# Side-chain recognition between a nanobody and a bacterial protein

The target was a pyridoxamine 5'-phosphate oxidase family protein from Bacillaceae.

Target sequence: MILDHTVVNFLQRTEPLFIHLAVSNVDRHPISVRGFGVKIDDGIDCLNIYILKAQTEKVLSYLSSGNGVVACLFTDGFSNESYQIKGKFINYKASTREDLEILTGYRKSSLILFPKMYAKFPLSTAICDVISYKAEEIFVQTPGPYAGSKYQKGDAINDS

Starting nanobody, numbered sequentially along the chain: EVQLVESGGGLVKPGGSLRLSCAASGFTIGDYDMAWFRQAPGKEREFVSAILRRGFAFYADSVKGRFTISRDNAKNSLYLQMNSLRAEDTAVYYCARRSRYYNLYSPSTYAYWGQGTLVTVSS

Here is the predicted structure of the unmutated complex.
């Protein structure tokens, strides 16, 4: 398991959580887009990132032409505690009713910092798609002397 | 009713090429995510390639750069061009239509399958 309980708690309980998703094309030229929520599938290291539907075509084009690597930067909007989680693309879908709780929660927490913007931008399943990837590596990105270093798991890794 | 019929399999030498076809009926092929899977004797079905209804193609690492998925909406058909074939590519190849949106690479996301076409890569 790449996602330990410390990272899972950070992703699930941080409000607001800033999310940036980056992908690259065949020439290794990157793009990044904003994420508007994350859902973790328990026990399988899968991250489901909500992005704007208007940006999905470009993200998929880059994933299709590139090597399928996804990197997301996750930042606590108050503390600046940050993690980069890299892995491989595994799925794309449109948001459905089951995704509404995630999007509503993200909007609610973001209204604290950006009330005028989110009063006019009501994030809904109609305007978001989901990009899913399997986590492979985690890096600490909290500003400071350990930024960029590989994450050390909170629990011991069993060697079977 | 939905039917998928593969063709174009056969015996080919290593380094050779083969083009598989999948004729679709009962639906418009361009409206769905479509995929090729393969199954070697004694192995599980494994992902080879998919083309999304939006036109973007994805490939297993083992075939990327050698295989090309395409479709022809006028003929309602899916294709797999296989170049630089290797012995490890020997398998029954299946055409599939996606029905669930959980994992593009998993057979469980596909409810409709053809009967398969055998590809043998051998000296």
């Amino acid at each position: 398991m790449i996602l330990d309980h410390t990272v899972v708690n950070f992703l699930q309980r941080t409000e607001p959580l800033f999310i940036h998703l980056a992908v690259s094309n065949v020439d290794r030229h990157p793009i990044s887009v904003r994420g508007f929520g994350v859902k973790i599938d328990d026990g399988i290291d899968c991250l489901n990132i909500y992005i704007l539907k208007a940006q999905t075509e470009k993200v998929l084009s880059y994933l299709s032409s590139g090597n399928g690597v996804v990197a997301c930067l996750f930042t606590d909007g108050f503390s600046n505690e940050s993690y980069q989680i890299k892995g491989k693309f595994i799925n794309y879908k449109a948001s459905t009713r089951e995704d509404l709780e995630i999007l509503t929660g993200y909007r609610k927490s973001s209204l604290i910092l950006f009330p005028k913007m989110y009063a006019k931008f009501p994030l809904s399943t109609a305007i978001c798609d989901v990009i899913s990837y399997k986590a492979e590596e985690i890096f600490v990105q909290t500003p400071g002397p350990y930024a960029g270093s590989k994450y050390q798991k909170g629990d011991a890794i069993n060697d079977s | 009713e939905v039917q998928l019929v593969e063709s174009g399999g056969g015996l080919v030498k290593p380094g050779g090429s083969l083009r598989l076809s999948c004729a679709a009926s009962g639906f418009t092929i361009g409206d769905y995510d479509m995929a090729w899977f393969r199954q070697a004797p004694g192995k599980e079905r494994e992902f080879v390639s998919a083309i999304l209804r939006r036109g973007f193609a994805f490939y297993a690492d083992s075939v990327k750069g050698r295989f090309t998925i395409s479709r022809d909406n006028a003929k309602n058909s899916l294709y797999l061009q296989m170049n630089s074939l290797r012995a490890e590519d020997t398998a029954v190849y299946y055409c599939a239509r996606r029905s669930r949106y959980y994992n593009l690479y998993s057979p469980s996301t596909y409810a409709y399958w053809g009967q398969g076409t055998l590809v043998t890569v051998s000296s």

Every structure and binding outcome here was computed, and nothing was measured.

(1) The first candidate changed phenylalanine 56 to asparagine in CDR2, where the ring lay against the target's helical Glu57, Leu60, Ser61 and Ser64. The predicted effect on binding was strongly unfavorable. No reliable complex emerged, probably because a small polar amide could not cover the helix as the ring had. The starting design remained the template.

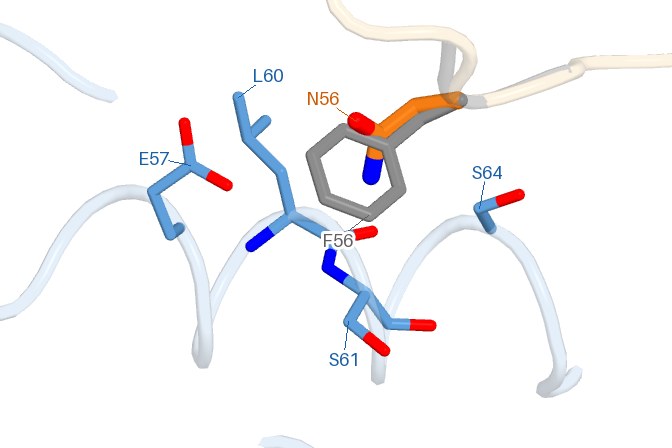
Phenylalanine 56 to asparagine, overlaid on the template's pose, with the old side chain gray, the new one orange, and target Glu57, Leu60, Ser61 and Ser64 blue. Each close-up shows one of several predicted models, with close polar atoms joined by dashes; the text goes by what most predictions agree on, which may be fewer bonds.

(2) Arginine 98 to threonine altered a CDR3 residue that hydrogen-bonded to target Asn91. With this mutation, the binder was expected to underperform the template. Its placement was uncertain, and threonine may have been too short to reach the same partner.

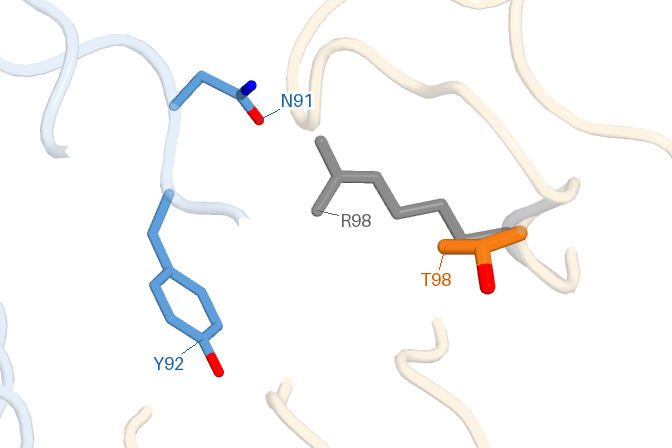
Arginine 98 to threonine, overlaid near target Asn91 and Tyr92.

(3) Phenylalanine 58 to arginine replaced a CDR2 ring resting on target Leu63, Ser64 and Phe89. Modelled affinity fell sharply, and no dependable pose was found. A flexible, charged side chain probably suited this largely nonpolar patch between helix and strand poorly.

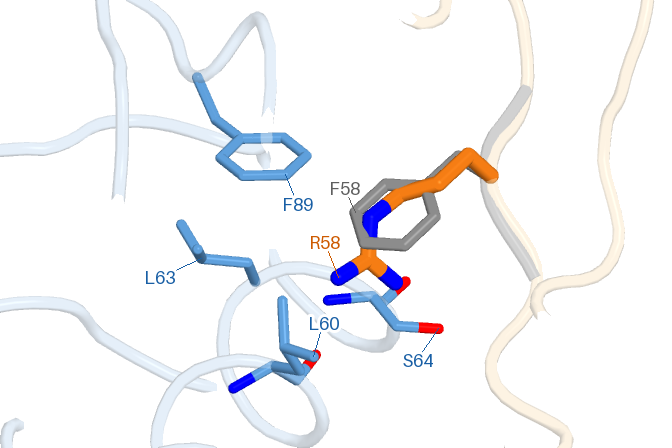
Phenylalanine 58 to arginine, overlaid near target Leu60, Leu63, Ser64 and Phe89.

(4) Leucine 52 to isoleucine moved the branch point of a CDR2 side chain touching target Leu60. The prediction was for stronger binding, and this candidate became the template. Ile52 lay against target Tyr92, while binder Arg54 lost its hydrogen bond to that tyrosine. The new shape may have fitted the ring well enough to outweigh the loss.

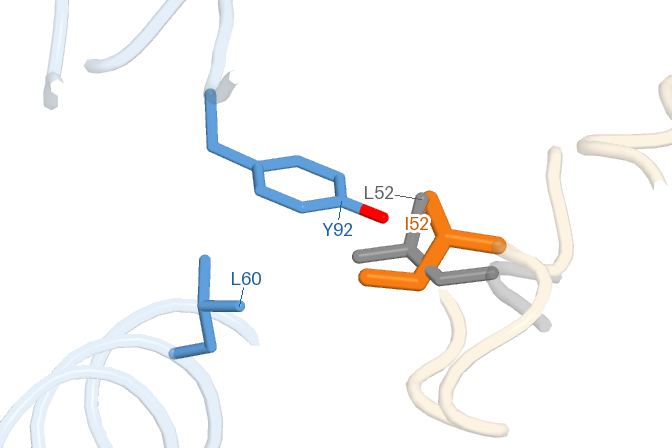
Leucine 52 to isoleucine, with target Leu60 and Tyr92.

(5) Phenylalanine 58 to tyrosine added a hydroxyl to the ring contacting target Leu63, Ser64 and Phe89. The computed verdict on binding was strongly unfavorable. The complex could not be modelled with confidence, but the hydroxyl may have lacked room or a hydrogen-bonding partner.

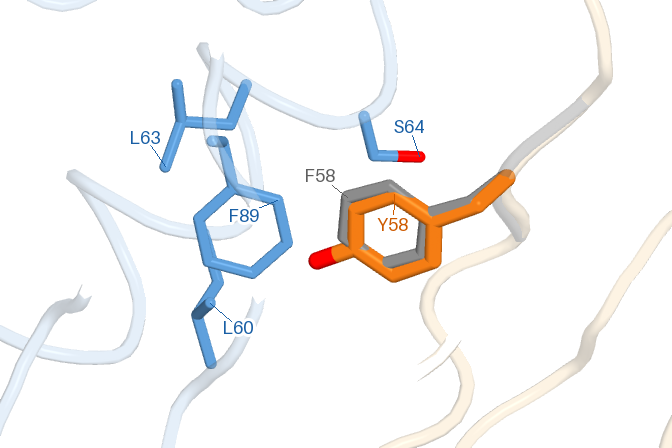
Phenylalanine 58 to tyrosine, overlaid near target Leu60, Leu63, Ser64 and Phe89.

(6) Tyrosine 102 to isoleucine changed a CDR3 residue that only grazed target Ile90 and Asn91. The resulting binder was predicted to fall far behind the template and had no reliable pose. Such light contacts did not explain the loss, although a beta-branched residue might have disturbed the loop.

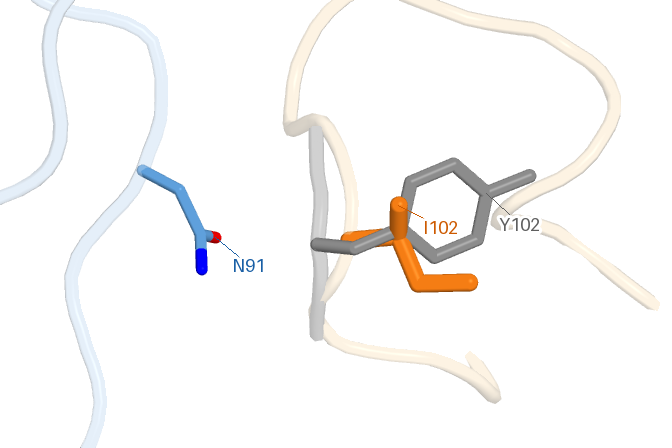
Tyrosine 102 to isoleucine, overlaid near target Asn91.

(7) Phenylalanine 58 to leucine put an aliphatic group in place of the ring lying on target Leu63, Ser64 and Phe89. Predicted affinity dropped steeply, and the binding geometry was unresolved. Hydrophobicity alone apparently could not replace the ring's reach and flat face.

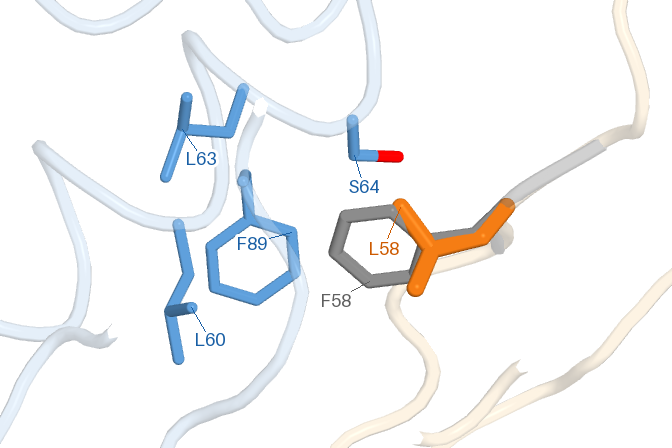
Phenylalanine 58 to leucine, overlaid near target Leu60, Leu63, Ser64 and Phe89.

(8) Phenylalanine 58 to arginine recurred, now alongside binder Ile52, with the original ring still meeting target Leu63, Ser64 and Phe89. On this prediction, binding was much weaker. Again no trustworthy pose emerged, suggesting that the change at position 52 had done nothing to accommodate arginine here.

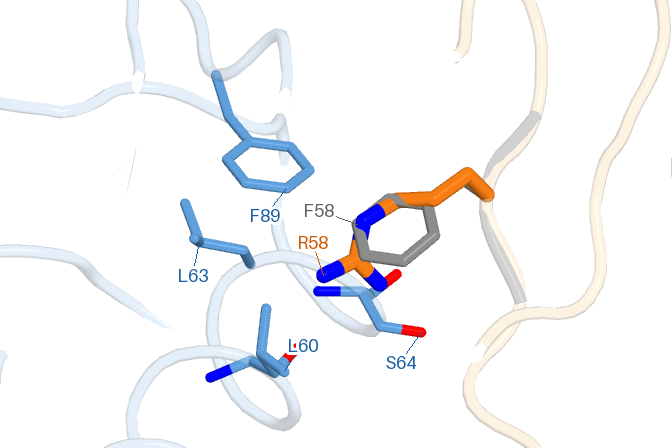
Phenylalanine 58 to arginine, overlaid near target Leu60, Leu63, Ser64 and Phe89.

(9) Alanine 57 to leucine enlarged a CDR2 residue whose backbone hydrogen-bonded to target Ser64. Its effect on binding was computed to be unfavorable. The bond survived and leucine added no contact, so the cause was unclear, though the extra bulk may have burdened the loop.

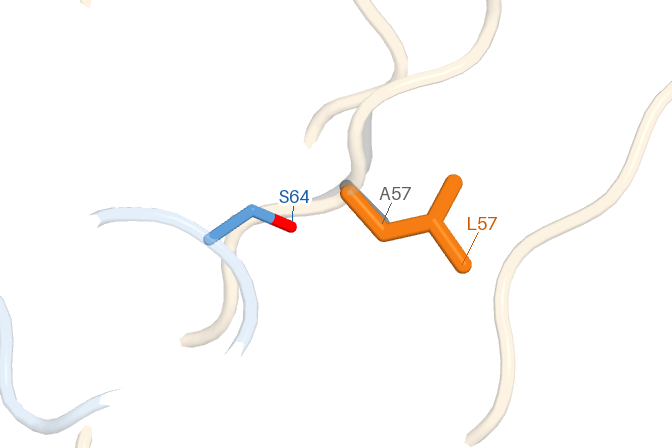
Alanine 57 to leucine, with target Ser64.

(10) Phenylalanine 58 to isoleucine introduced a beta-branched side chain where the ring met target Leu63, Ser64 and Phe89. Carrying it, the nanobody was expected to bind far less well than the template. It could not be placed reliably, and as with leucine, a smaller nonpolar group probably failed to fill the site.

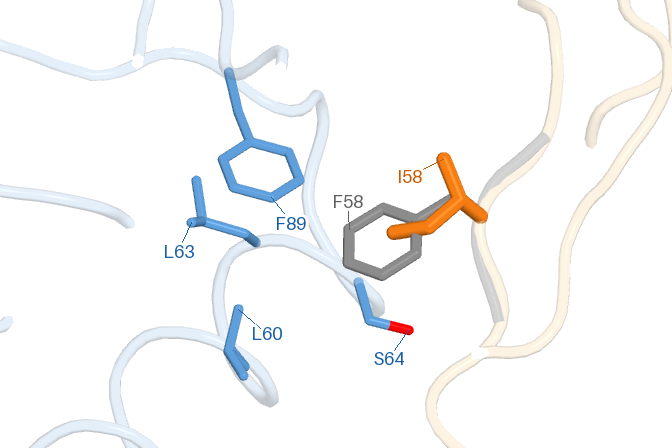
Phenylalanine 58 to isoleucine, overlaid near target Leu60, Leu63, Ser64 and Phe89.

(11) Alanine 57 to phenylalanine added a ring to the residue bonded through its backbone to target Ser64. Computed affinity went down. That bond persisted, while binder Arg54 regained its hydrogen bond to target Tyr92 and binder Ile52 lost contact with that tyrosine. Bulk at position 57 may have shifted CDR2 without adding anything to the interface itself.

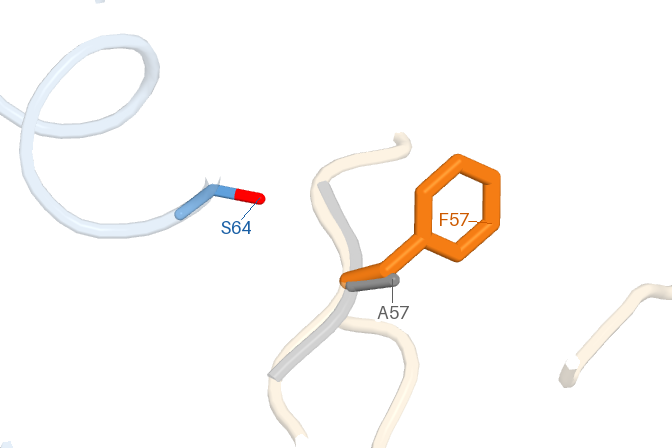
Alanine 57 to phenylalanine, with target Ser64.

(12) Tyrosine 105 to tryptophan enlarged a CDR3 ring that lay against target Phe89 and Ile90 and hydrogen-bonded to the Phe89 backbone. The prediction was for much weaker binding, with no convincing complex. The indole may have been too large, although this candidate could not separate added size from loss of the hydroxyl.

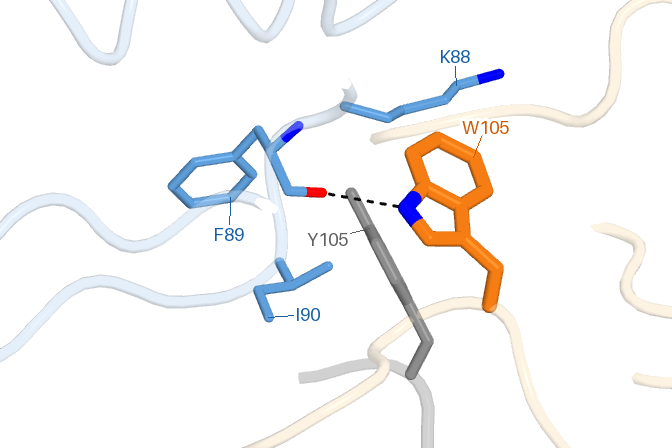
Tyrosine 105 to tryptophan, overlaid near target Lys88, Phe89 and Ile90.

(13) Arginine 98 to serine shortened the side chain that hydrogen-bonded to target Asn91. The predicted effect on binding was strongly unfavorable, and the pose was uncertain. Together with the threonine result, this suggested that a short hydroxyl-bearing residue could not supply arginine's reach or charge.

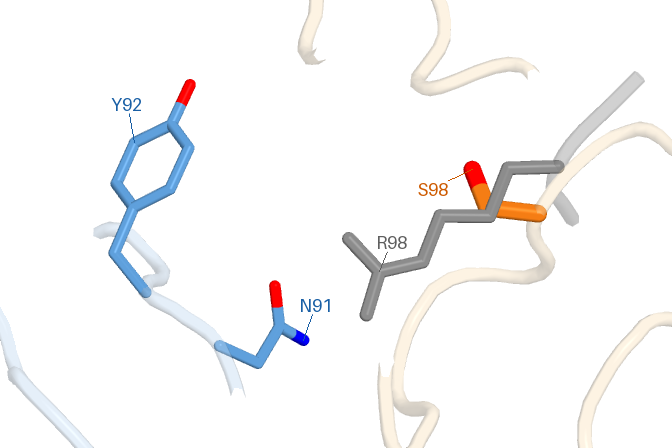
Arginine 98 to serine, overlaid near target Asn91 and Tyr92.

(14) Arginine 54 to histidine changed a CDR2 residue that touched target Thr56, formed a salt bridge with target Asp129 and sat near the like charge of target Lys53. This candidate was predicted to outbind the template by a wide margin, and replaced it. His54 rested against target Tyr92. Ring contact and relief of charge repulsion probably outweighed the lost salt bridge.

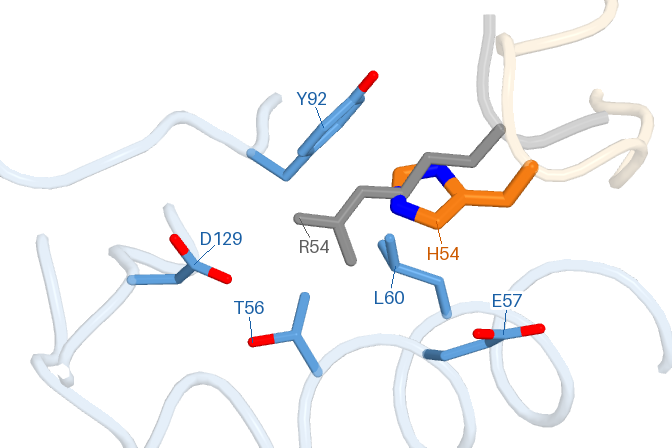
Arginine 54 to histidine, with target Thr56, Glu57, Leu60, Tyr92 and Asp129.

(15) Tyrosine 105 to phenylalanine removed the hydroxyl from a residue that hydrogen-bonded to the backbone of target Phe89 and touched target Ile90. Modelled affinity held about steady, and the template was kept. Phe105 contacted both target residues without the bond, suggesting that tryptophan's difficulty had been its size or shape.

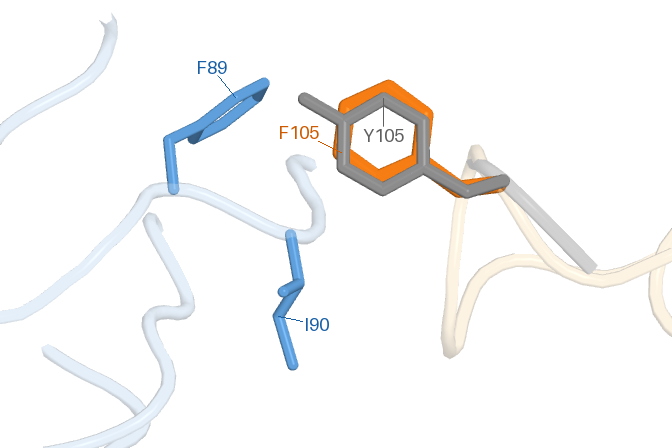
Tyrosine 105 to phenylalanine, with target Phe89 and Ile90.

(16) Tyrosine 101 to serine trimmed a CDR3 residue that lay against target Tyr92 and Lys93 and made a backbone hydrogen bond to target Asn91. On this prediction, binding was essentially no different, and the mutation was not carried forward. Ser101 kept the bond and the Lys93 contact, so the ring's contact with Tyr92 appeared dispensable.

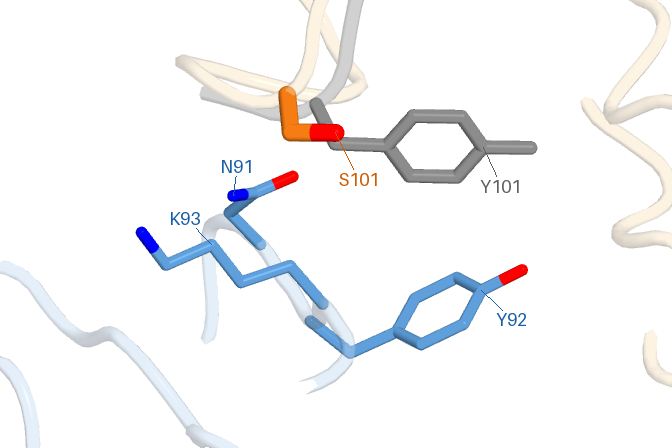
Tyrosine 101 to serine, with target Asn91, Tyr92 and Lys93.

(17) Tyrosine 102 to glutamate placed a negative charge at a position that merely brushed target Asn91. The computed effect on binding was favorable, and this candidate became the template. Glu102 touched Asn91 just as lightly, so direct contacts did not explain the gain. Longer-range electrostatics or loop conformation may have contributed.

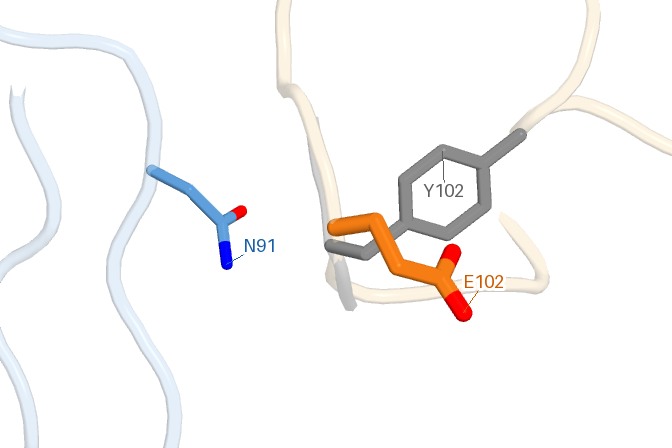
Tyrosine 102 to glutamate, with target Asn91.

The best design combined leucine 52 to isoleucine, arginine 54 to histidine and tyrosine 102 to glutamate. It had a confidently modelled interface and was predicted to bind far better than the starting nanobody.

Final sequence: EVQLVESGGGLVKPGGSLRLSCAASGFTIGDYDMAWFRQAPGKEREFVSAIIRHGFAFYADSVKGRFTISRDNAKNSLYLQMNSLRAEDTAVYYCARRSRYENLYSPSTYAYWGQGTLVTVSS

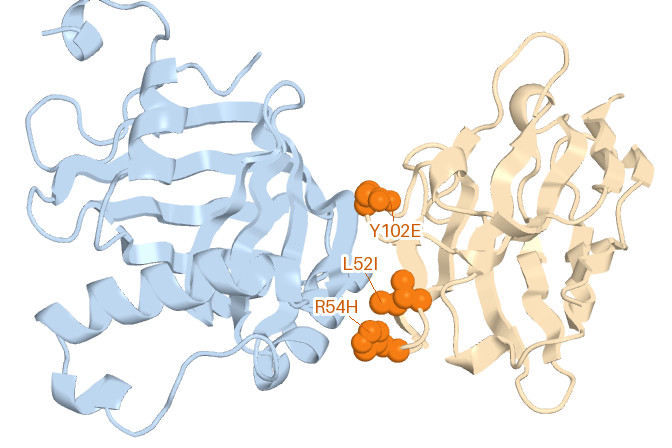
The final complex, with the target pale blue, the binder pale orange and the side chains that differ from the start as orange spheres.

Overall, the predictions favored a binder that covered the target's helix from Glu57 to Ser64 with CDR2 and followed its strand from Phe89 to Tyr92 with CDR3. In CDR2 they favored phenylalanine at 56 and especially at 58, where even tyrosine was costly, with a small alanine between them. Isoleucine at 52 and histidine at 54 were preferred against target Tyr92, which in the final model also hydrogen-bonded to binder Asp33 and Arg53.

In CDR3, the predictions favored arginine at 98 reaching target Asn91, tyrosine or phenylalanine at 105, and glutamate at the peripheral position 102. Binder positions 101 and 104 held the strand through backbone hydrogen bonds, and 101 tolerated a small side chain. The predicted choices to avoid were asparagine at 56, bulk at 57, any of the tested replacements at 58, short polar residues at 98, isoleucine at 102 and tryptophan at 105.